Engineer: What surface does the binder cover?

Analyst: A stretch of loops, strands and helices on a zinc/iron-chelating domain-containing protein from Spirochaetaceae, with exposed aromatic side chains and several charges. All structures and binding effects here are inferred by computation, not observed.

Engineer: The target sequence is: MSNFYKKGLQFSCTQCGHCCRHDPGYVFLSEADVRQAFEFLSLPEEEFLKKYCRIVDVGFFKKVSLQEKSNYDCIFWQDGVGCAIYEARPLQCRSYPFWPAIMDSEESWVEEAKQCPGMNRGEVHSEKAIESWLGRMEREKPYKP

The starting minibinder, 91 residues long, is: MKELQKKIEKVIDIVDVDKEKAKEFLRVFMKKAEEGGLTAKLQFAAIFLLRDVADELEEKLKEGEYDAETRAEAVEEIDKIKEELKRLRNQ

Here is the predicted structure of the unmutated complex.
């Protein structure tokens, strides 16, 4: 348990693109994430999965992640616009910057803040709100294709 | 993360799954995460992927037929994996 955020931390997204761009990775989707996304886009579920997602085969089950462009940008990142599905962002994206690695220590928070102009600015997130974000992935069911 | 991978592979050796395909996926995924510097984004993805791996192995253990000693060993390792994943999220 870390005490460095006991009085809360400030964050408001400026859509700078730091967490959406340049780093190869995965955005694994929950059932709710998939539903929110295809409803926002007004697409059938199967068309959303085909067009914007990829299957990740673990060997004895499969997961679904968003696609990345060849430069490792998220498929929904658009220069000059931001995230094309901002209002329907997956839980991983909604919970940023309250991820385990970033919340590991004050040093980790400070290091991440060098890359994200929205950190230490904007809305105050209480210790309770931060703890809720850290626990949310456990409560949502993974999407099973 | 290396210790967690070893525990998962131990359970993969016990339960009736495609051992070679599952181990190869884990090896490639963990190598990619390490080579990328284990960014916060990759660590987030890894922790929750491995939770799902543990849950699926537990389901496969329930579906299969194993003697009591083998089942107890697998259950013990799955419990250790789940506890370690909770520690990683609560650092």
């Amino acid at each position: 348990m870390s005490n460095f955020y006991k009085k809360g931390l400030q964050f408001s997204c400026t859509q700078c693109g730091h967490c959406c761009r340049h780093d190869p990775g995965y955005v694994f989707l929950s059932e709710a994430d998939v539903r929110q996304a295809f409803e926002f886009l007004s697409l059938p579920e199967e068309e959303f999965l085909k067009k914007y997602c990829r299957i990740v085969d673990v060997g004895f089950f499969k997961k679904v992640s968003l696609q990345e462009k060849s430069n490792y940008d998220c498929i929904f990142w658009q220069d000059g616009v931001g995230c094309a599905i901002y209002e329907a962002r997956p839980l991983q994206c909604r919970s940023y910057p309250f991820w385990p690695a970033i919340m590991d220590s004050e040093e980790s928070w400070v290091e991440e803040a060098k890359q994200c102009p929205g950190m230490n600015r904007g809305e105050v997130h209480s210790e309770k709100a931060i703890e809720s974000w850290l626990g949310r992935m456990e409560r949502e069911k993974p999407y099973k294709p | 993360m290396k210790e967690l991978q070893k525990k998962i592979e131990k359970v993969i050796d016990i339960v009736d799954v495609d051992k070679e395909k599952a181990k190869e996926f884990l090896r490639v995924f963990m190598k990619k995460a390490e080579e990328g510097g284990l960014t916060a984004k990759l660590q987030f993805a890894a922790i929750f992927l491995l939770r799902d791996v543990a849950d699926e192995l537990e389901e496969k253990l329930k579906e299969g037929e194993y003697d009591a000693e083998t089942r107890a060993e697998a259950v013990e390792e799955i419990d250790k994996i789940k506890e370690e994943l909770k520690r990683l999220r609560n650092q």

How do they meet?

Analyst: Binder helix 3 supplies most contacts, spanning the target's W99, F28 and F61, while helix 2 covers the target's Y26, V56 and V58. Each mutant builds on the template, the best design so far.

Engineer: Does L42F/R89M reduce the binder's affinity?

Analyst: No, predicted affinity increases, and this becomes the template. In helix 3, position 42 moves from target G25 to Y26, plausibly a favorable pairing of rings. In helix 4, M89 still lies against target E138 but gives up the salt bridge. Binder Q43 also loses a hydrogen bond.

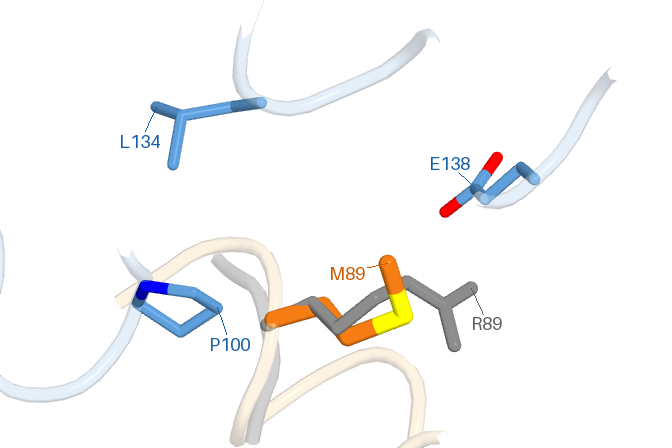
R89M near target P100, L134 and E138, with the old side chain gray, the new orange and target residues blue. These views use one predicted model apiece and draw its polar contacts as dashes; the description keeps to bonds found in a majority of the models.

Engineer: What happens to binding with F25M/A40F/A45G/D52A?

Analyst: It is predicted to get far weaker, so the template stays. No reliable pose emerges. Phenylalanine may crowd the spot where A40 meets target W99 and I102, glycine may loosen helix 3, and alanine cannot keep D52's salt bridge to target K63.

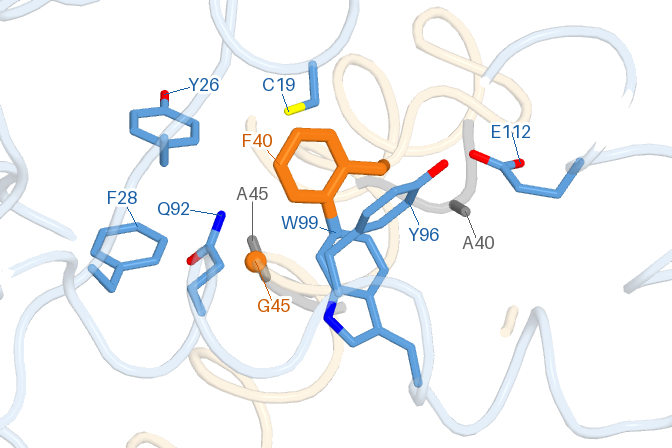
A40F/A45G near target Y26, F28 and W99.

Engineer: Would one expect A22E/L49W/R51Y/Q91R to bind less well than the template?

Analyst: Yes, much weaker binding is expected, with no dependable placement. A22 sits against target F60, and L49 against target F28 and K63, so added charge at the first or bulk at the second may fit poorly.

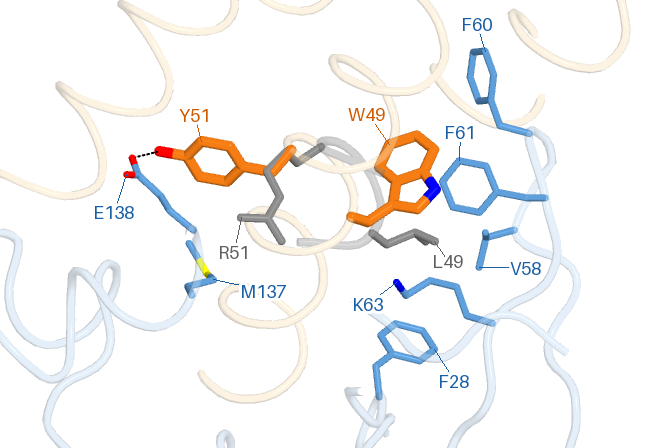
L49W/R51Y near target F28, K63 and M137.

Engineer: Does A40G/K60H lower affinity?

Analyst: Yes, computed affinity decreases. H60 gains contact with target F60, but at the other end of helix 3, G40 leaves target I102 and only grazes W99. Alanine's methyl may supply both packing and helix stability.

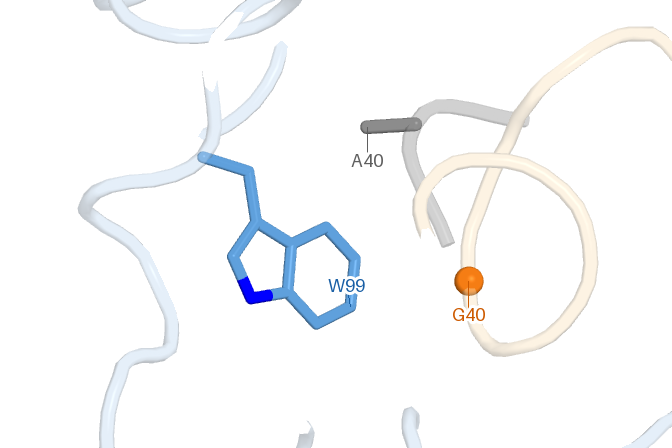
A40G beside target W99, with the old binder laid onto the new pose.

Engineer: What if we go with E24K/R27K/F42L?

Analyst: Modelled binding gets weaker. Positions 24 and 27 in helix 2 have no lasting target contact before or after. L42 loses target Y26 and merely brushes G25, making the missing ring the likeliest cause.

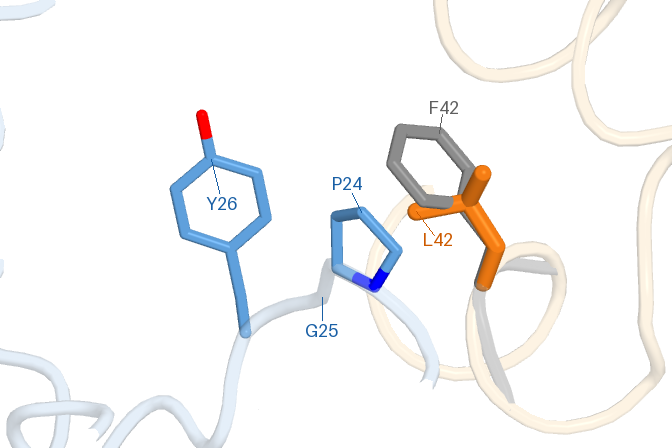
F42L near target P24, G25 and Y26.

Engineer: Is V17L/K41S/I47V/Q91R expected to bind less well than the template?

Analyst: Yes, weaker binding is predicted. L17 and S41 keep their respective target partners, F60 and W99, and the terminal R91 adds hydrogen bonds to the target backbone at M103 and D104. But the shorter V47 no longer reaches target P100, which may contribute to the loss.

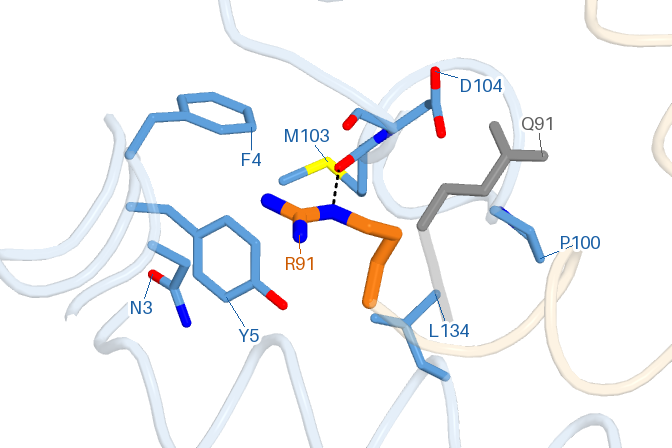
Q91R near target M103 and D104, with the old binder laid onto the new pose.

Engineer: Does R51V/E56F reduce affinity?

Analyst: Yes, predicted affinity falls. Both helix 3 replacements remove polar links: R51's hydrogen bond to the backbone of target M137, and E56's salt bridge to target K144. F56 still touches target F60 and F61, apparently without compensating.

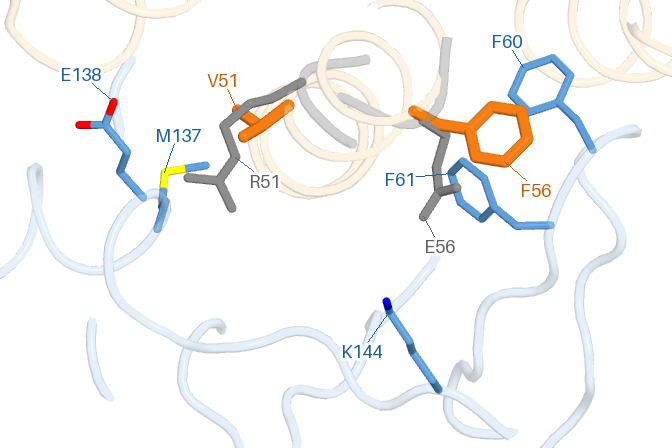
R51V/E56F near target F60, F61, M137 and K144.

Engineer: What happens with F25S/V53W/L88R?

Analyst: Binding is expected to weaken. W53 spreads from target F61 onto V58 and F60, while position 88 stays marginal. In helix 2, S25 hydrogen-bonds to the backbone of target G59 but loses V56. Uncovering that nonpolar surface may outweigh the new contacts.

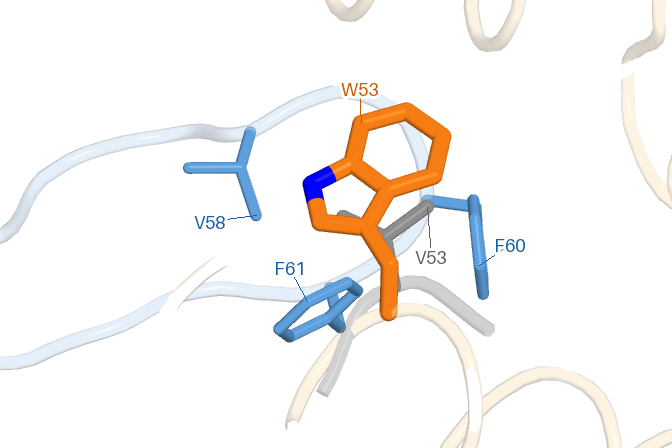
V53W near target V58, F60 and F61.

Engineer: Should K41I/F42V/L57V bind less well than the template?

Analyst: Yes, far weaker binding is predicted, and the pose is uncertain. The replaced residues meet target W99, Y26 and F60, respectively. All the newcomers branch close to the backbone, which could destabilize helix 3, and the ring at 42 is gone.

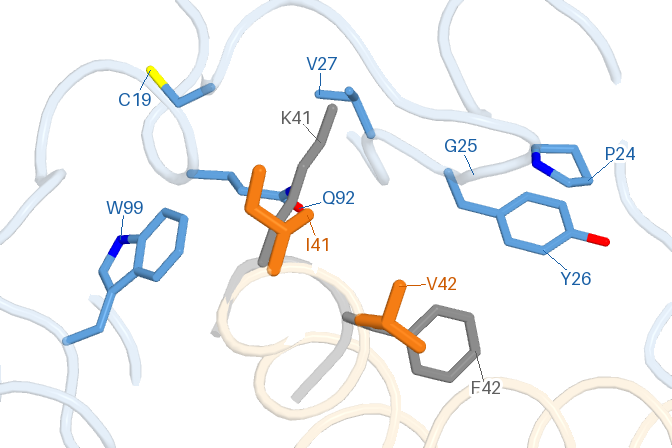
K41I/F42V near target G25, Y26 and W99.

Engineer: Does K41F/L49E cost affinity?

Analyst: Yes, computed affinity drops sharply, leaving no trustworthy pose. Glutamate might pair with target K63, but it also puts a charge where L49 covers target F28. A rigid ring may also fit beside target W99 less easily than the flexible K41.

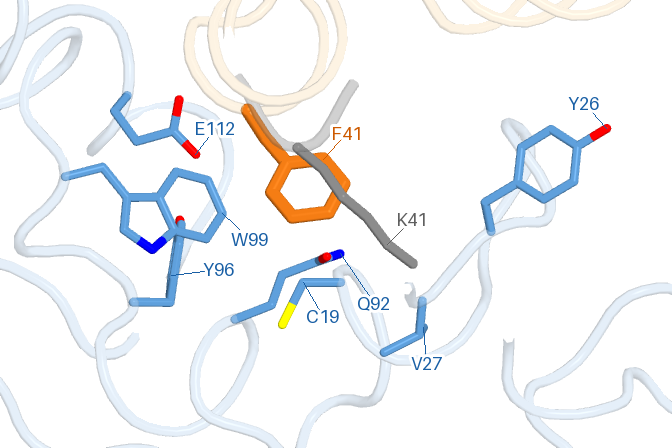
K41F near target C19, Q92 and W99.

Engineer: What becomes of binding with F25W/K32A/K41L/F48A?

Analyst: It is predicted to get much weaker. L41 adds target C19, but W25 loses target V56, and neither A32 nor A48 holds a contact. The binder shifts, separating its F42 from target Y26 and its A40 from target I102, so blame is hard to assign.

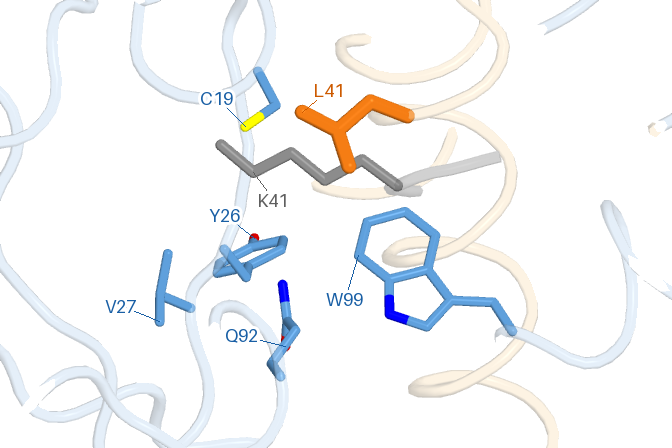
K41L near target C19 and W99.

Engineer: Would one expect A22N/F48Y/E56D/L88F to bind less well?

Analyst: Yes, far weaker binding is expected. N22 gains a hydrogen bond to the backbone of target F60, Y48 adds target F28, and F88 remains peripheral. However, the shorter D56 misses target K144 and F60, and binder V17, F25 and F29 each lose a contact, suggesting a disturbed fit along helix 2.

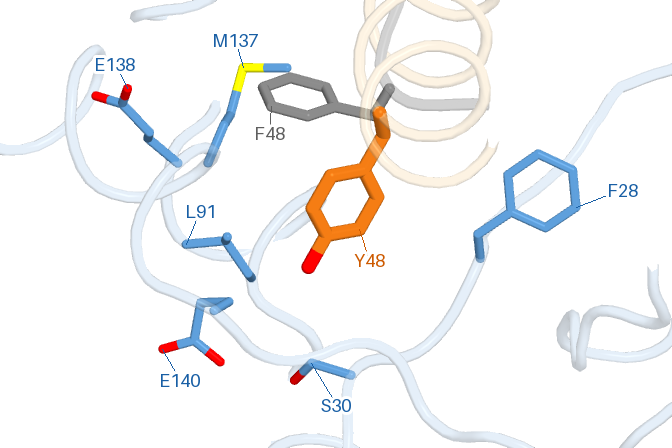
F48Y near target F28 and M137.

Engineer: Does K32E/G36S/I47L reduce affinity?

Analyst: No, predicted affinity increases, and all three replacements join the template. Where K32 in helix 2 only skims target Y26, E32 rests against it and forms a hydrogen bond. L47 keeps target P100 and adds M137, a suitably nonpolar partner. S36 has no stable contact, so the other two are the likelier contributors.

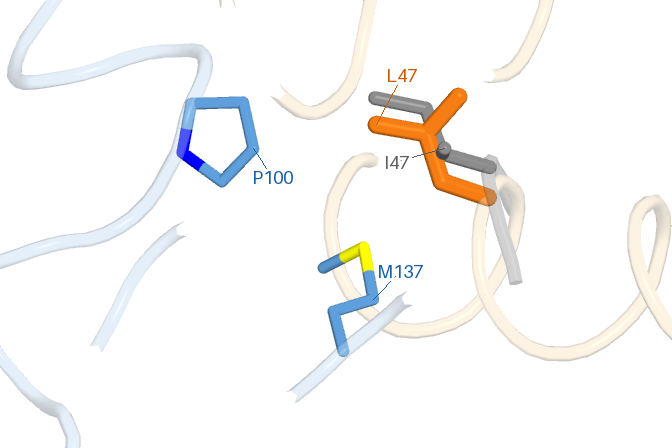
I47L beside target P100 and M137.

Engineer: What if we go with V17L/F25N/E32Q/L49A?

Analyst: Modelled binding gets far weaker. L17 and A49 retain their partners, and Q32 still hydrogen-bonds to target Y26. But N25 abandons target V56 and V58 for D57 and G59, and binder K21 loses its salt bridge to that aspartate. A polar residue at 25 again seems a poor match for the valines.

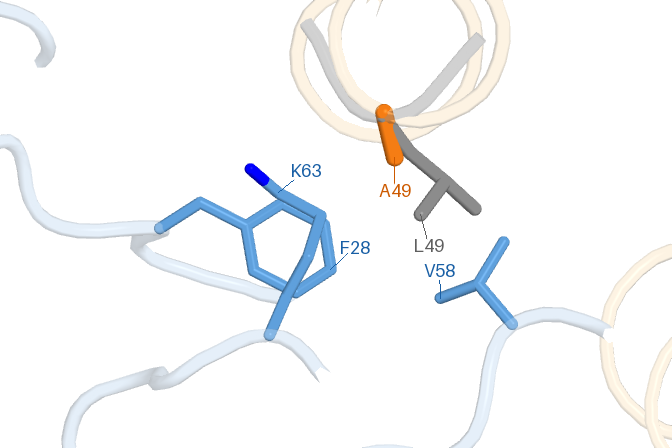
L49A near target F28, V58 and K63.

Engineer: Would one anticipate I12Y/I14L/F44Y/F48D binding less well than the template?

Analyst: No, better binding is expected, and this mutant becomes the template. Y12 reaches from helix 1 to target F60, which binder K60 now touches too. L14 stays off the interface, and Y44 keeps target Q92, W99 and M137. D48 retains target F28 but loses M137 and E140, and binder R51 loses some hydrogen bonds. Extra cover on target F60 may help, though the contacts explain the gain only partly.

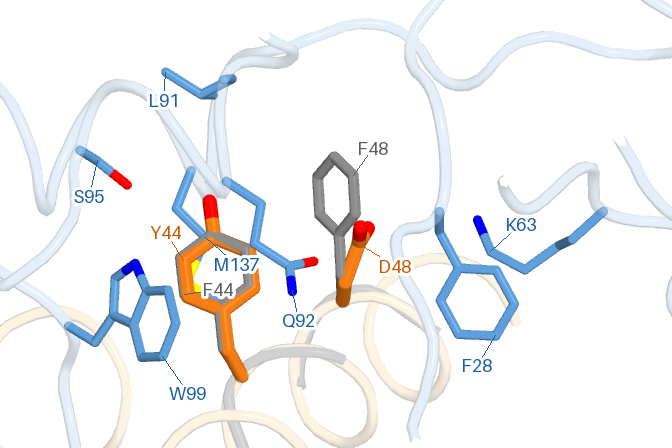
F44Y/F48D near target F28, Q92, W99 and M137.

Engineer: Does F29W/Y44I/V53Y/K86H lower affinity?

Analyst: Yes, computed affinity decreases greatly. I44 keeps the same partners, Y53 adds target V58 and F60, and H86 sits clear of the target. But W29 loses target F28 and nearly leaves Y26, while binder K41 loses target W99 and its salt bridge to E68. Those losses may dominate.

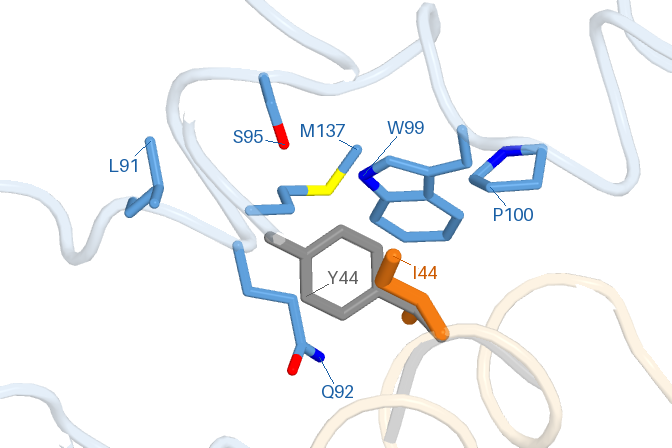
Y44I near target Q92, W99 and M137.

Engineer: What happens to binding with E32D/Y44F/L57M/L88K?

Analyst: It is predicted to weaken. F44 and M57 preserve their contacts, and K88 stays at the fringe. The shorter D32 loses the hydrogen bond to target Y26, and binder F29 parts from target F28, so reach at 32 may matter.

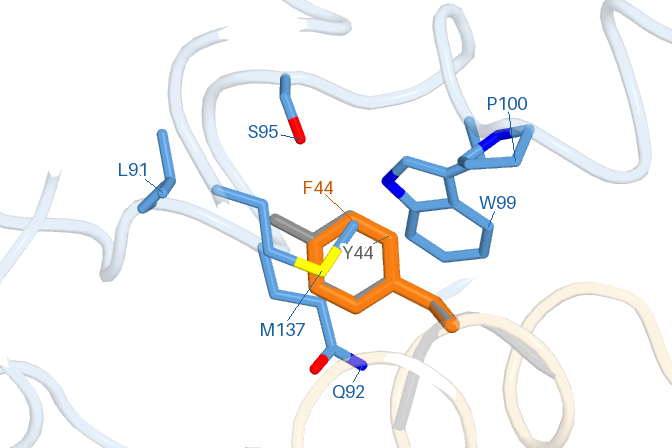
Y44F near target Q92, W99 and M137.

Engineer: Which design is best overall?

Analyst: The one carrying I12Y/I14L/K32E/G36S/L42F/F44Y/I47L/F48D/R89M, predicted to bind far better than the start, with a confidently modelled interface. Its sequence is: MKELQKKIEKVYDLVDVDKEKAKEFLRVFMKEAEESGLTAKFQYAALDLLRDVADELEEKLKEGEYDAETRAEAVEEIDKIKEELKRLMNQ

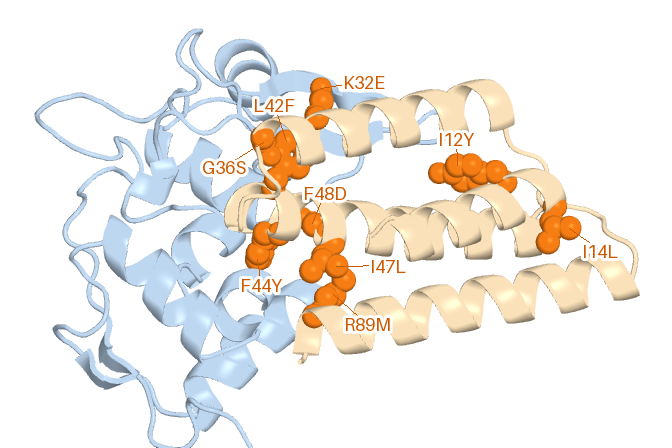
The final complex, with the target pale blue, the binder pale orange and side chains that differ from the start as orange spheres.

Engineer: What does this target want from a binder?

Analyst: The predictions favor covering its exposed rings and nonpolar patches, though grouped replacements leave individual roles inferred. On the binder, that means aromatics at 12 for target F60, at 25 for V56 and V58, at 29 and 42 for Y26, and at 44 for W99. It also means leucines at 47 and 49, and small alanines at 22, 40 and 45.

They also favor polar side chains that reach their partners: binder E32 to target Y26, and likewise K21 to D57, K41 to E68, R51 to the M137 backbone, D52 to K63 and E56 to K144. They disfavor mutants that shorten those links, make 25 polar, remove the ring at 42, enlarge 53 or put glycine into helix 3. Added contacts alone are no guarantee of better predicted binding, especially when established ones are lost.